# Antibody variants against a PTS lactose/cellobiose IIB subunit

The starting design was an antibody Fv that sat with both chains against the lactose/cellobiose-specific IIB subunit of a Bacillota phosphotransferase system (PTS). All structures here were modelled, and every verdict on binding is a prediction from those models, not a measurement.

Target sequence: MKKILIACGSGVATSTVANQKISAYLDEHGFAGKYKIEQCQVSEVVEKSGNVDFCVSTTLVSGDVKCPVLAGLPLLTGVGLDKLYASILEEMQK

Starting design: VH: QVQLVQSGAEVKKPGASVKVSCKASGYTFTNVYIHWVRQAPGQGLEWMGYIEISNGELKYNEKFKGKATMTSDTSASTAYMELSSLRSDDTAVYYCARYSEEPGDDEDYWGQGTTVTVSS VL: DIVMTQSPSTLSASVGDRVTITCKASQSVEDWLAWYQQKPGKAPKLLISDADTLESGVPSRFSGSGSGTEFTLTISSLQPDDFATYFCQQAYDLPLTFGQGTKLEIK

The predicted pose of the binder on its target:
């Protein structure tokens, strides 16, 4: 059971789109029921990083992060989506 | 087919405001990020920010904080951008855009652009 | 903000020519770089993502290369339809930033 942290920019709420895209991809690639997603603001990543297997963040994260952080900006821009999802699969297989 | 249709051209005086709309339509309503990009006459492109239509998550380019206000109406699948306290240097074409959503899908979608002209 | 600098600003060329447009980033953007084509009165059109990945429907005469801070767009044999303005865009960090553009004109 992998725990995945999704971090997005501050604002009104955490991103439903990022969660849905990552969930859909993982379910299609044989990981249905093998992960849980938690969402947070970027300011919370350092605090929460000790309790998750990896993080996908749509903005740069600073500080003493206790887990791998994948650059999630491709979820917003479409640029580099294939590379992001390959990195996510790599983390799922560790 | 996914389409982004923007509101029509606007001519405004300095000090006024304008609200540009960007309606997303297509075969399946989904949560999307809408980006706003401006282009002054004869100039390059500037990214203004994004908004997620369904829940209003947003990020501004700091350059446009206080000038631009992005909002959304989830029930109408529409993003809005309001420009306040208009000045002549706000004259530009304003685009909304949605980038590719899936791996291997390499299409981006741009609105047709909305020309805002600010003149006294 | 990551500054994207294109050169040249204007490029005159003939049909059949090989042309190269360059883009420099003020810091590494890895390969998170896109190239857009824009014709007068139209929205930009994505040509290349990830520095070198040709988008669907884009002619094979277009190619991209580079990583880190230096990138190129090459058109191997210029066609009449290719006369347009070209922009690079980094997609590494917010705010997203574009180059100033390169206008490709017929000689």
């Amino acid at each position: 059971m992998k725990k995945i942290l999704i971090a997005c920019g501050s604002g009104v709420a955490t991103s439903t789109v990022a969660n849905q895209k990552i969930s859909a991809y993982l379910d299609e690639h044989g990981f249905a029921g093998k992960y849980k997603i938690e969402q947070c603001q970027v300011s919370e990543v350092v605090e929460k990083s000790g309790n998750v297997d990896f993080c996908v963040s749509t903005t740069l994260v600073s500080g003493d992060v206790k887990c791998p952080v994948l650059a999630g900006l491709p979820l917003l821009t479409g640029v580099g989506l294939d590379k992001l999802y390959a990195s996510i699969l790599e983390e799922m297989q560790k | 087919q996914v389409q982004l249709v923007q509101s029509g051209a606007e001519v405004k005086k300095p000090g006024a405001s304008v609200k540009v709309s960007c309606k997303a339509s297509g075969y399946t309503f989904t949560n999307v990020y809408i980006h706003w990009v401006r282009q002054a006459p004869g100039q390059g492109l500037e990214w203004m920010g994004y908004i997620e239509i369904s829940n209003g998550e947003l990020k501004y380019n700091e350059k446009f904080k206080g000038k631009a206000t992005m909002t959304s109406d989830t029930s109408a699948s529409t993003a809005y951008m309001e420009l306040s306290s208009l000045r002549s240097d706000d004259t530009a074409v304003y685009y909304c855009a949605r980038y590719s959503e899936e791996p291997g899908d390499d299409e981006d979608y741009w609105g047709q652009g909305t020309t805002v002209t600010v003149s006294s | 903000d990551i500054v994207m600098t294109q050169s040249p600003s204007t490029l005159s060329a003939s049909v059949g020519d090989r042309v190269t447009i360059t883009c420099k980033a003020s810091q590494s953007v890895e390969d998170w770089l896109a190239w857009y084509q824009q014709k007068p009165g139209k929205a930009p059109k994505l040509l290349i993502s990830d520095a070198d990945t040709l988008e669907s429907g884009v002619p094979s005469r277009f190619s991209g290369s580079g990583s880190g801070t230096e990138f190129t767009l090459t058109i191997s044999s210029l066609q009449p339809d290719d006369f347009a303005t070209y922009f690079c865009q980094q997609a590494y960090d917010l705010p997203l930033t574009f180059g100033q553009g390169t206008k490709l004109e017929i000689k």

H: and L: mark the antibody's heavy and light chains, each numbered sequentially, and unprefixed residue numbers belong to the target.

H:Tyr33 and H:Glu52 hydrogen-bonded to Ser15, while H:His35, H:Tyr50 and H:Tyr99 gathered around the helical residues Leu76 and Thr77. CDR-H3 also reached Tyr25 and Tyr85. On the light chain, L:Trp32 lay against Pro74, Val79 and Gly80, and L:Asp31 formed a salt bridge with Lys83.

## Variant 1: H:Glu52 to Leu, H:Ile53 to Pro, H:Glu57 to Thr, H:Pro103 to Phe

H:Glu52 had hydrogen-bonded to Ser15 and the backbone of Thr16 and Val17. H:Glu57 had touched Ser15, H:Pro103 had met Tyr25 and Tyr85, and H:Ile53 had lacked a lasting partner.

The variant ranked far lower than the start and could not be placed reliably. Leucine cannot accept glutamate's hydrogen bonds, and proline may have distorted CDR-H2.

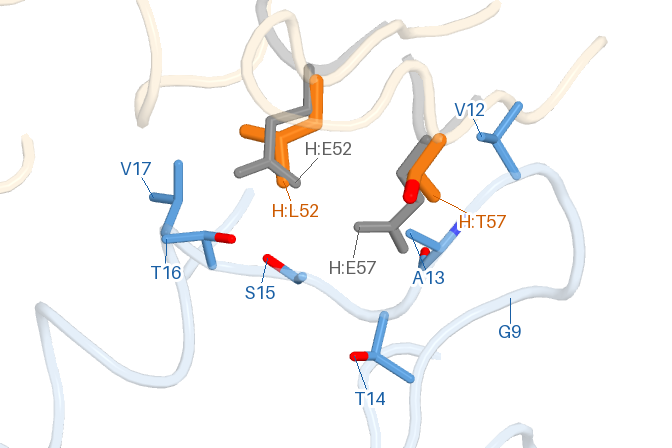
H:Glu57 to Thr and H:Glu52 to Leu are overlaid on the earlier pose, with old side chains gray, new ones orange, and target Gly9 and Val12 through Val17 blue. Dashes in these pictures mark polar contacts in a single prediction; the description keeps to bonds found in a majority of the models.

## Variant 2: H:Glu57 to Ile, H:Leu58 to Thr, L:Ala91 to Val, L:Tyr92 to Ile

H:Glu57 had rested on Ser15, and L:Ala91 on Thr77 and Val79. H:Leu58 had only grazed Ser10, and L:Tyr92 had brushed Leu73.

This combination ranked higher and became the incumbent. H:Ile57 met Val12, L:Val91 kept Val79, and L:Ile92 reached Leu60, while H:Thr58 had no consistent contact. L:Trp32 gained Lys83 and L:Asp93 bonded to Thr59, although L:Asp50 lost its bond to Gly80. Matching branched hydrocarbons to aliphatic target residues probably helped, but no replacement was isolated.

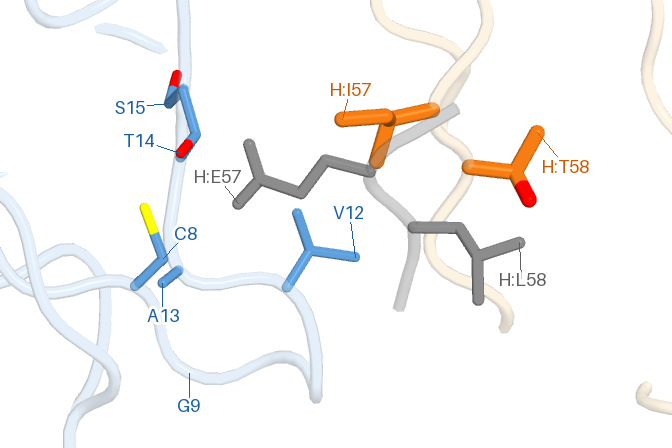
H:Glu57 to Ile and H:Leu58 to Thr appear near Val12, Ala13 and Ser15.

## Variant 3: H:Glu52 to Leu, H:Ser100 to Val, L:Trp32 to Phe

H:Glu52 had held Ser15 through Val17, and H:Ser100 had skimmed Lys21, Gly78 and Leu81. L:Trp32 had covered Ala71, Pro74, Gly80 and Lys83.

A weaker binder than the incumbent was expected. In a shifted pose, H:Leu52 and H:Val100 made only glancing contact, and L:Phe32 kept just Ala71 and Pro74. H:Tyr33 left Ser15, and H:His35 moved its backbone bond from Leu76 to Thr77. Lost polar anchoring and a smaller ring were both plausible causes.

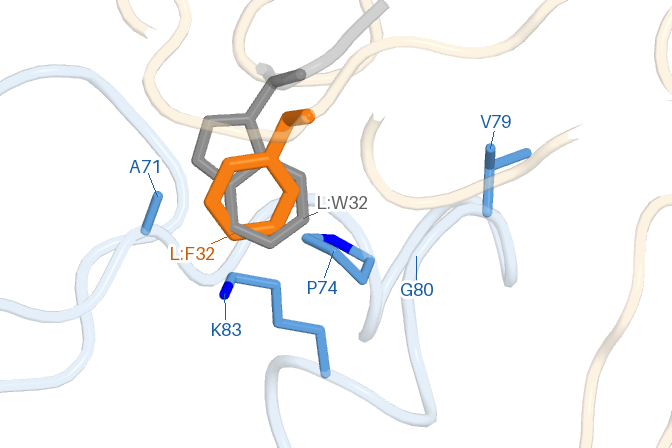
L:Trp32 to Phe is shown with Ala71, Pro74, Gly80 and Lys83.

## Variant 4: H:Glu52 to Leu, L:Ile92 to Tyr

The glutamate had bonded to Ser15 and the adjoining backbone, and L:Ile92 had leaned on Leu60.

The pair ranked lower, with no dependable pose. Removing the carboxylate was again suspect, though returning to the starting tyrosine may also have cost the Leu60 contact.

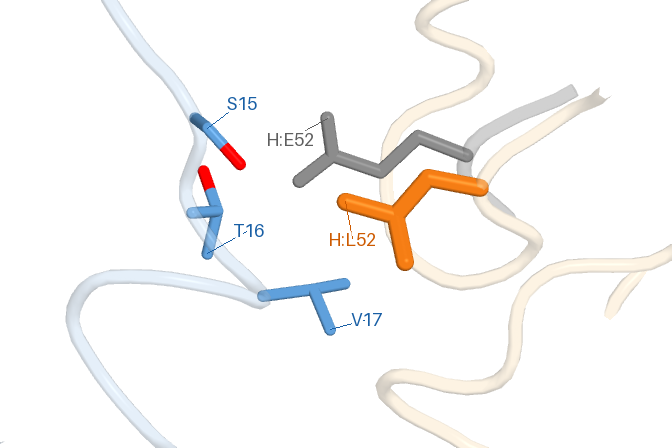
H:Glu52 to Leu is overlaid on the earlier pose beside Ser15, Thr16 and Val17.

## Variant 5: H:Tyr33 to Phe, H:Tyr50 to Phe, L:Asp50 to Arg, L:Asp93 to Ser

Both tyrosines had pressed against Leu76, with H:Tyr33 also bonding to Ser15. L:Asp50 had touched Lys83, and L:Asp93 had bonded to Thr59 and the Leu60 backbone.

This variant was expected to be a weaker binder, and its placement was uncertain. Arginine may have repelled Lys83, while the other replacements could have cost hydrogen bonds.

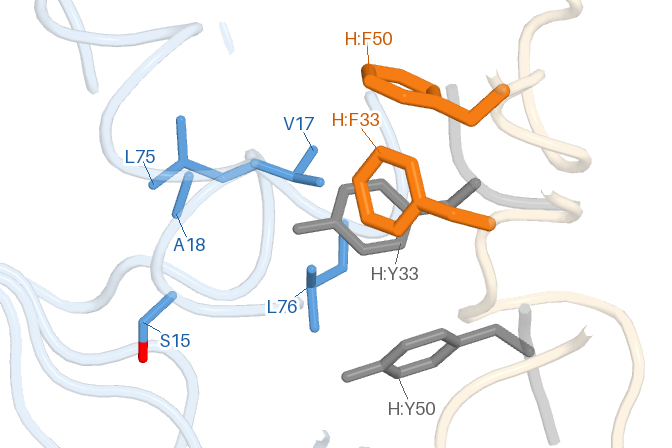
H:Tyr33 to Phe and H:Tyr50 to Phe appear with Ser15, Val17 and Leu76.

## Variant 6: H:Glu52 to Phe, L:Asp31 to Trp

H:Glu52 had anchored the Ser15 segment, and L:Asp31 had paired with Lys83.

The variant ranked far below the incumbent, and no convincing pose emerged. Bulky aromatics probably suited these polar partners poorly, since neither could reproduce a carboxylate's interactions.

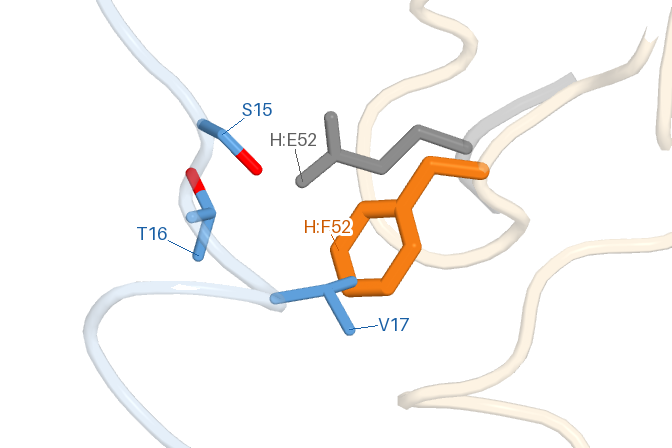
H:Glu52 to Phe is superimposed on the earlier pose near Ser15, Thr16 and Val17.

## Variant 7: H:Ser54 to Thr, L:Leu94 to Lys

H:Ser54 had lightly touched Thr16 and Val17, while L:Leu94 in CDR-L3 had sat against Leu73.

A lower ranking followed, without a trustworthy pose. Placing a charge against hydrophobic Leu73 seemed a likelier cause than the conservative change to threonine.

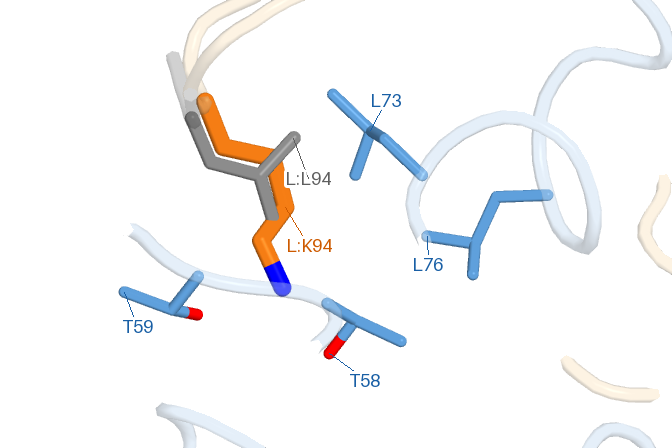
L:Leu94 to Lys is shown with Thr58, Thr59, Leu73 and Leu76.

## Variant 8: H:His35 to Leu, H:Asn55 to Leu, H:Gly104 to Lys

Each old residue had formed a hydrogen bond: H:His35 to the Leu76 backbone, H:Asn55 to Thr16, and H:Gly104 through its own backbone to Asp82.

The prediction was for a weaker binder. H:Leu35 met Thr77 and H:Leu55 met Val17, but H:Lys104 found no stable partner. H:Tyr33 and H:Glu52 also lost their bonds to Ser15. The new packing apparently did not repay the polar losses.

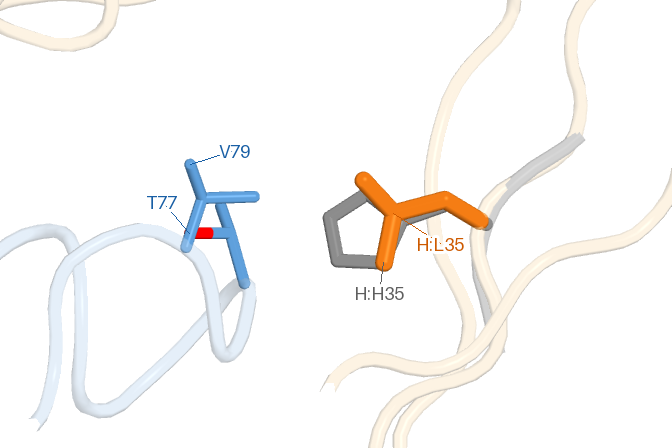
H:His35 to Leu appears beside Thr77 and Val79, with the old binder laid onto the new pose.

## Variant 9: H:Pro103 to Tyr, L:Val29 to Ile

H:Pro103 had lain against Tyr25 and Tyr85, whereas L:Val29 had made no regular target contact.

The ranking was essentially unchanged, so the incumbent stayed. H:Tyr103 met the same tyrosines, and L:Ile29 remained unengaged. This aromatic patch seemed to accept either ring.

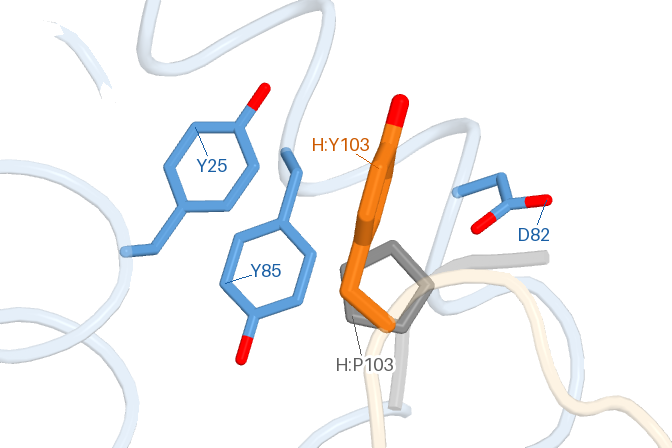
H:Pro103 to Tyr is shown with Tyr25, Asp82 and Tyr85.

## Variant 10: H:Ser100 to Tyr, L:Gln27 to Tyr

H:Ser100 had grazed Lys21, Gly78 and Leu81, and L:Gln27 had just reached Leu60.

This pair ranked lower. H:Tyr100 made no lasting contact, and L:Tyr27 still only brushed Leu60. H:Asp106 came close to the likewise negative Asp82, a possible penalty, but the contacts gave no clear explanation.

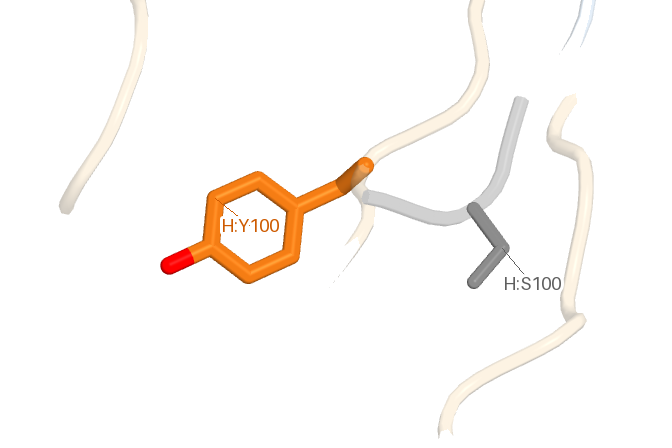
H:Ser100 to Tyr is shown with no target residue near enough to draw.

## Variant 11: H:Glu52 to Asn, L:Trp32 to Gln

H:Glu52 had gripped Ser15 through Val17, and L:Trp32 had spanned Ala71, Pro74, Gly80 and Lys83.

The variant was expected to be a weaker binder and had no settled pose. Shorter, neutral asparagine may have missed glutamate's partners, though its effect could not be separated from loss of the indole.

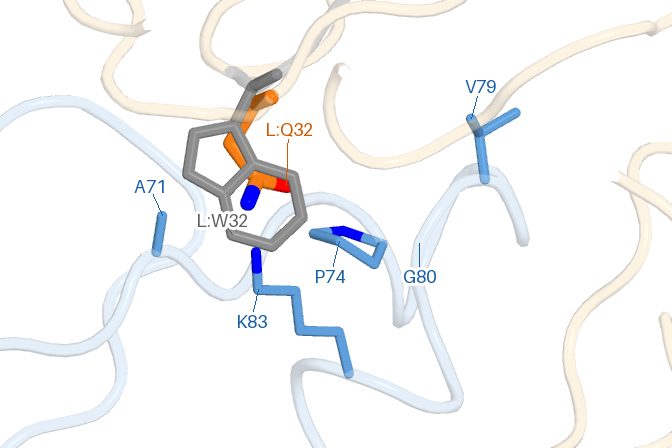
L:Trp32 to Gln appears with Ala71, Pro74, Gly80 and Lys83.

## Variant 12: H:Tyr33 to Phe, H:Pro103 to Tyr

H:Tyr33 had bonded to Ser15 and rested on Val17 and Leu76. H:Pro103 had contacted Tyr25 and Tyr85.

The variant ranked about level with the incumbent and was not carried forward. H:Phe33 kept the packing without the bond, H:Tyr103 added Asp82, and H:Tyr99 gained Val79. In this pose the H:Tyr33 hydroxyl appeared dispensable, unless those gains masked its loss.

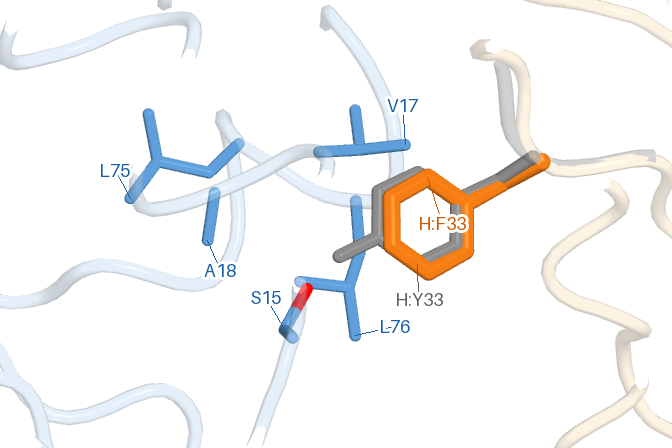
H:Tyr33 to Phe is shown with Ser15, Val17 and Leu76.

## Variant 13: H:Tyr33 to Asp, H:Tyr99 to His, H:Ser100 to Arg

H:Tyr33 had engaged Ser15, Val17 and Leu76, and H:Tyr99 had covered Thr77. H:Ser100 had made only faint contacts.

This set ranked far lower, and its pose was unresolved. Exchanging central tyrosines for smaller, more polar residues probably removed packing and put a charge against hydrophobic surface.

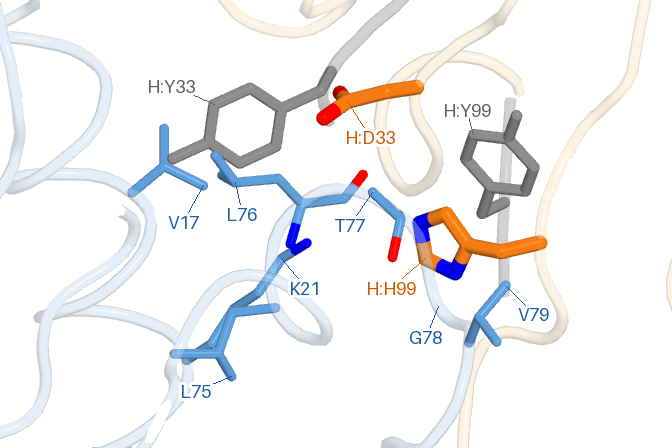
H:Tyr99 to His and H:Tyr33 to Asp appear with Val17, Leu76 and Thr77.

## Variant 14: H:Asn31 to Lys, L:Trp32 to Asn, L:Leu94 to Thr

H:Asn31 had bonded to Gln20, L:Trp32 had covered the patch around Pro74, and L:Leu94 had met Leu73.

Expected to be a stronger binder, this variant became the incumbent. H:Lys31 had no firm contact, L:Asn32 merely skimmed Ala71 and Lys83, and L:Thr94 retained Leu73, so the local contacts did not explain the gain.

The pose had shifted, however. H:Tyr33 left Ser15 and Val17 to bond with Lys21 and the Leu75 backbone, while H:Tyr50 and H:His35 bonded to the backbone of Leu76 and Thr77, respectively. This network may have outweighed the losses.

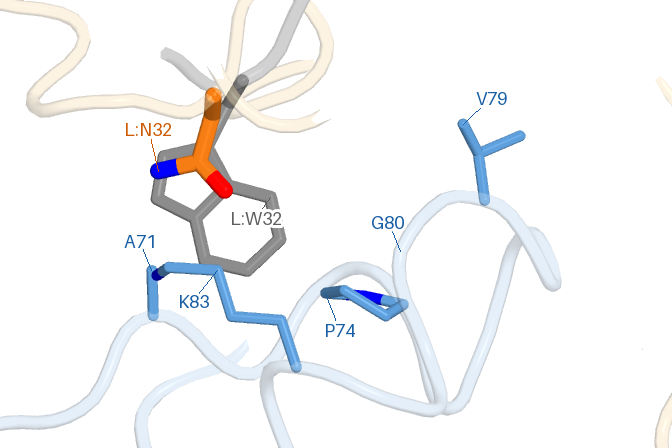
L:Trp32 to Asn is shown with Ala71, Pro74 and Lys83.

## Variant 15: H:His35 to Lys, H:Tyr99 to Ile, L:Asp93 to Tyr, L:Thr94 to Tyr

H:His35 had bonded to the Thr77 backbone, and H:Tyr99 had lain over Gly78 and Val79. L:Asp93 had touched Leu60, and L:Thr94 had touched Leu73.

A much weaker binder than the new incumbent was expected, with no reliable placement. Lysine may have buried a charge, isoleucine lacked a flat face for the target loop, and the tyrosines could have crowded CDR-L3.

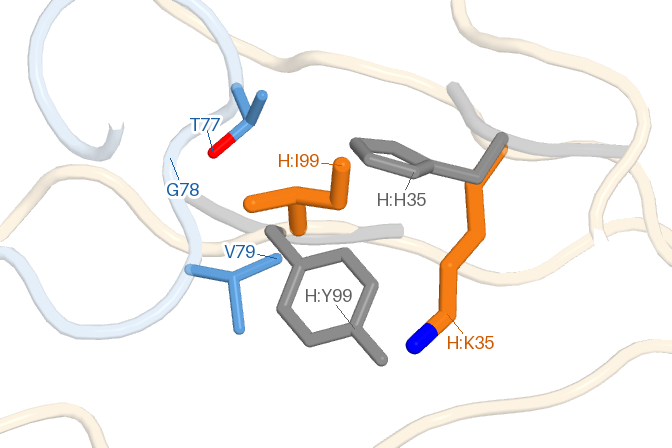
H:Tyr99 to Ile and H:His35 to Lys are overlaid on the earlier pose beside Thr77, Gly78 and Val79.

## Variant 16: H:Tyr33 to Phe, H:Tyr50 to Phe, H:Ile57 to Val, L:Leu96 to Phe

H:Tyr33 had bonded to Lys21 and the Leu75 backbone, and H:Tyr50 to the Leu76 backbone. H:Ile57 had grazed Val17, and L:Leu96 had brushed Leu73 and Thr77.

The variant ranked far lower and could not be positioned with confidence. The hydroxyls probably mattered in this pose, where H:Tyr33 had different partners from the one lost in variant 12. Crowding by L:Phe96 was also possible.

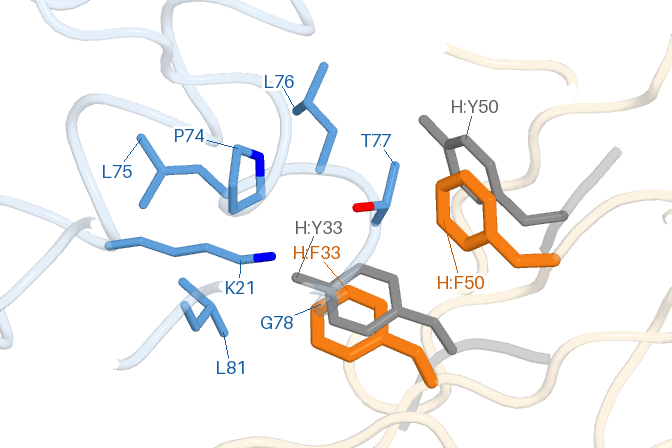
H:Tyr33 to Phe and H:Tyr50 to Phe appear with Lys21, Leu75, Leu76 and Thr77.

## Variant 17: H:Asp108 to Pro, L:Asn32 to Trp

H:Asp108 in CDR-H3 had lacked a persistent target contact, and L:Asn32 had scarcely reached Ala71 and Lys83.

This pair ranked far higher and became the incumbent. The restored tryptophan spread across Ala71, Pro74, Gly80, Lys83 and Leu84. L:Asp50 gained a salt bridge to Lys83, and H:Asp106 settled against Asp82. Covering this largely nonpolar patch with an indole was a likely benefit, although H:Pro108, still without a target partner, may have helped by shaping its loop.

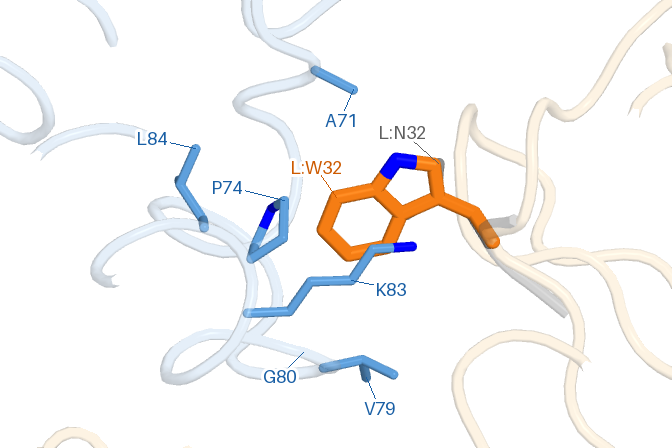
L:Asn32 to Trp is shown with Ala71, Pro74, Gly80, Lys83 and Leu84.

## Variant 18: H:Tyr99 to Trp, H:Ser100 to Arg

H:Tyr99 had covered Gly78 and Val79, while H:Ser100 had lightly touched Gly78 and Leu81.

The variant ranked below the incumbent. Both new residues kept the same partners, leaving the drop unexplained by contacts. The added bulk may have strained CDR-H3.

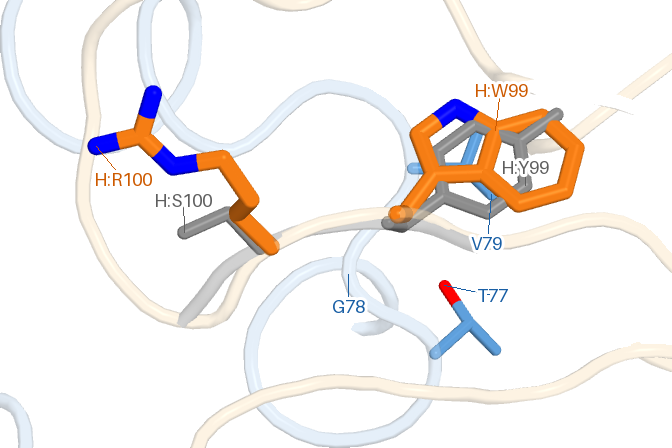
H:Tyr99 to Trp and H:Ser100 to Arg appear beside Thr77, Gly78 and Val79.

## The final design

Variant 17 ranked highest overall and was expected to be a much stronger binder than the start. It carried H:Ile57, H:Thr58, L:Val91 and L:Ile92 from variant 2, H:Lys31 and L:Thr94 from variant 14, and its own H:Pro108, with L:Trp32 back as it began. Its interface was modelled with confidence.

Final design: VH: QVQLVQSGAEVKKPGASVKVSCKASGYTFTKVYIHWVRQAPGQGLEWMGYIEISNGITKYNEKFKGKATMTSDTSASTAYMELSSLRSDDTAVYYCARYSEEPGDDEPYWGQGTTVTVSS VL: DIVMTQSPSTLSASVGDRVTITCKASQSVEDWLAWYQQKPGKAPKLLISDADTLESGVPSRFSGSGSGTEFTLTISSLQPDDFATYFCQQVIDTPLTFGQGTKLEIK

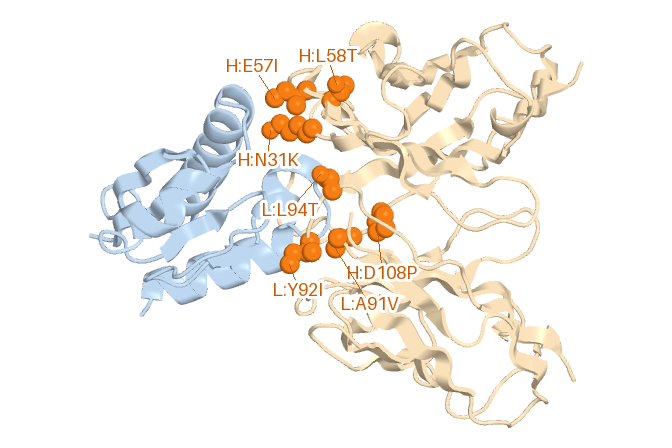
The whole final complex shows the target in pale blue and the binder in pale orange, with side chains that differ from the start as orange spheres.

## What this target wants from a binder

The predictions favored rings that could both pack and hydrogen-bond along Leu75 through Thr77, as H:Tyr33, H:His35 and H:Tyr50 did. Beside them, H:Tyr99 covered Gly78 and Val79, and L:Trp32 gave the Pro74 patch a broad aromatic face. Acids matched the flanking lysines: H:Glu52 ended up paired with Lys21, and L:Asp31 and L:Asp50 with Lys83. Compact branched residues, L:Val91, L:Ile92 and L:Thr94, suited Val79, Leu60 and Leu73, respectively. H:Pro103 served Tyr25 and Tyr85, where tyrosine did about as well in the earlier pose.

The predictions disfavored every variant that replaced H:Glu52, H:His35, H:Tyr50 or H:Tyr99, or that enlarged H:Ser100. They also argued against new charges facing Leu73 or Leu76, and against a positive residue facing Lys83. Because the replacements always came in groups, each preference for a single position remained an inference.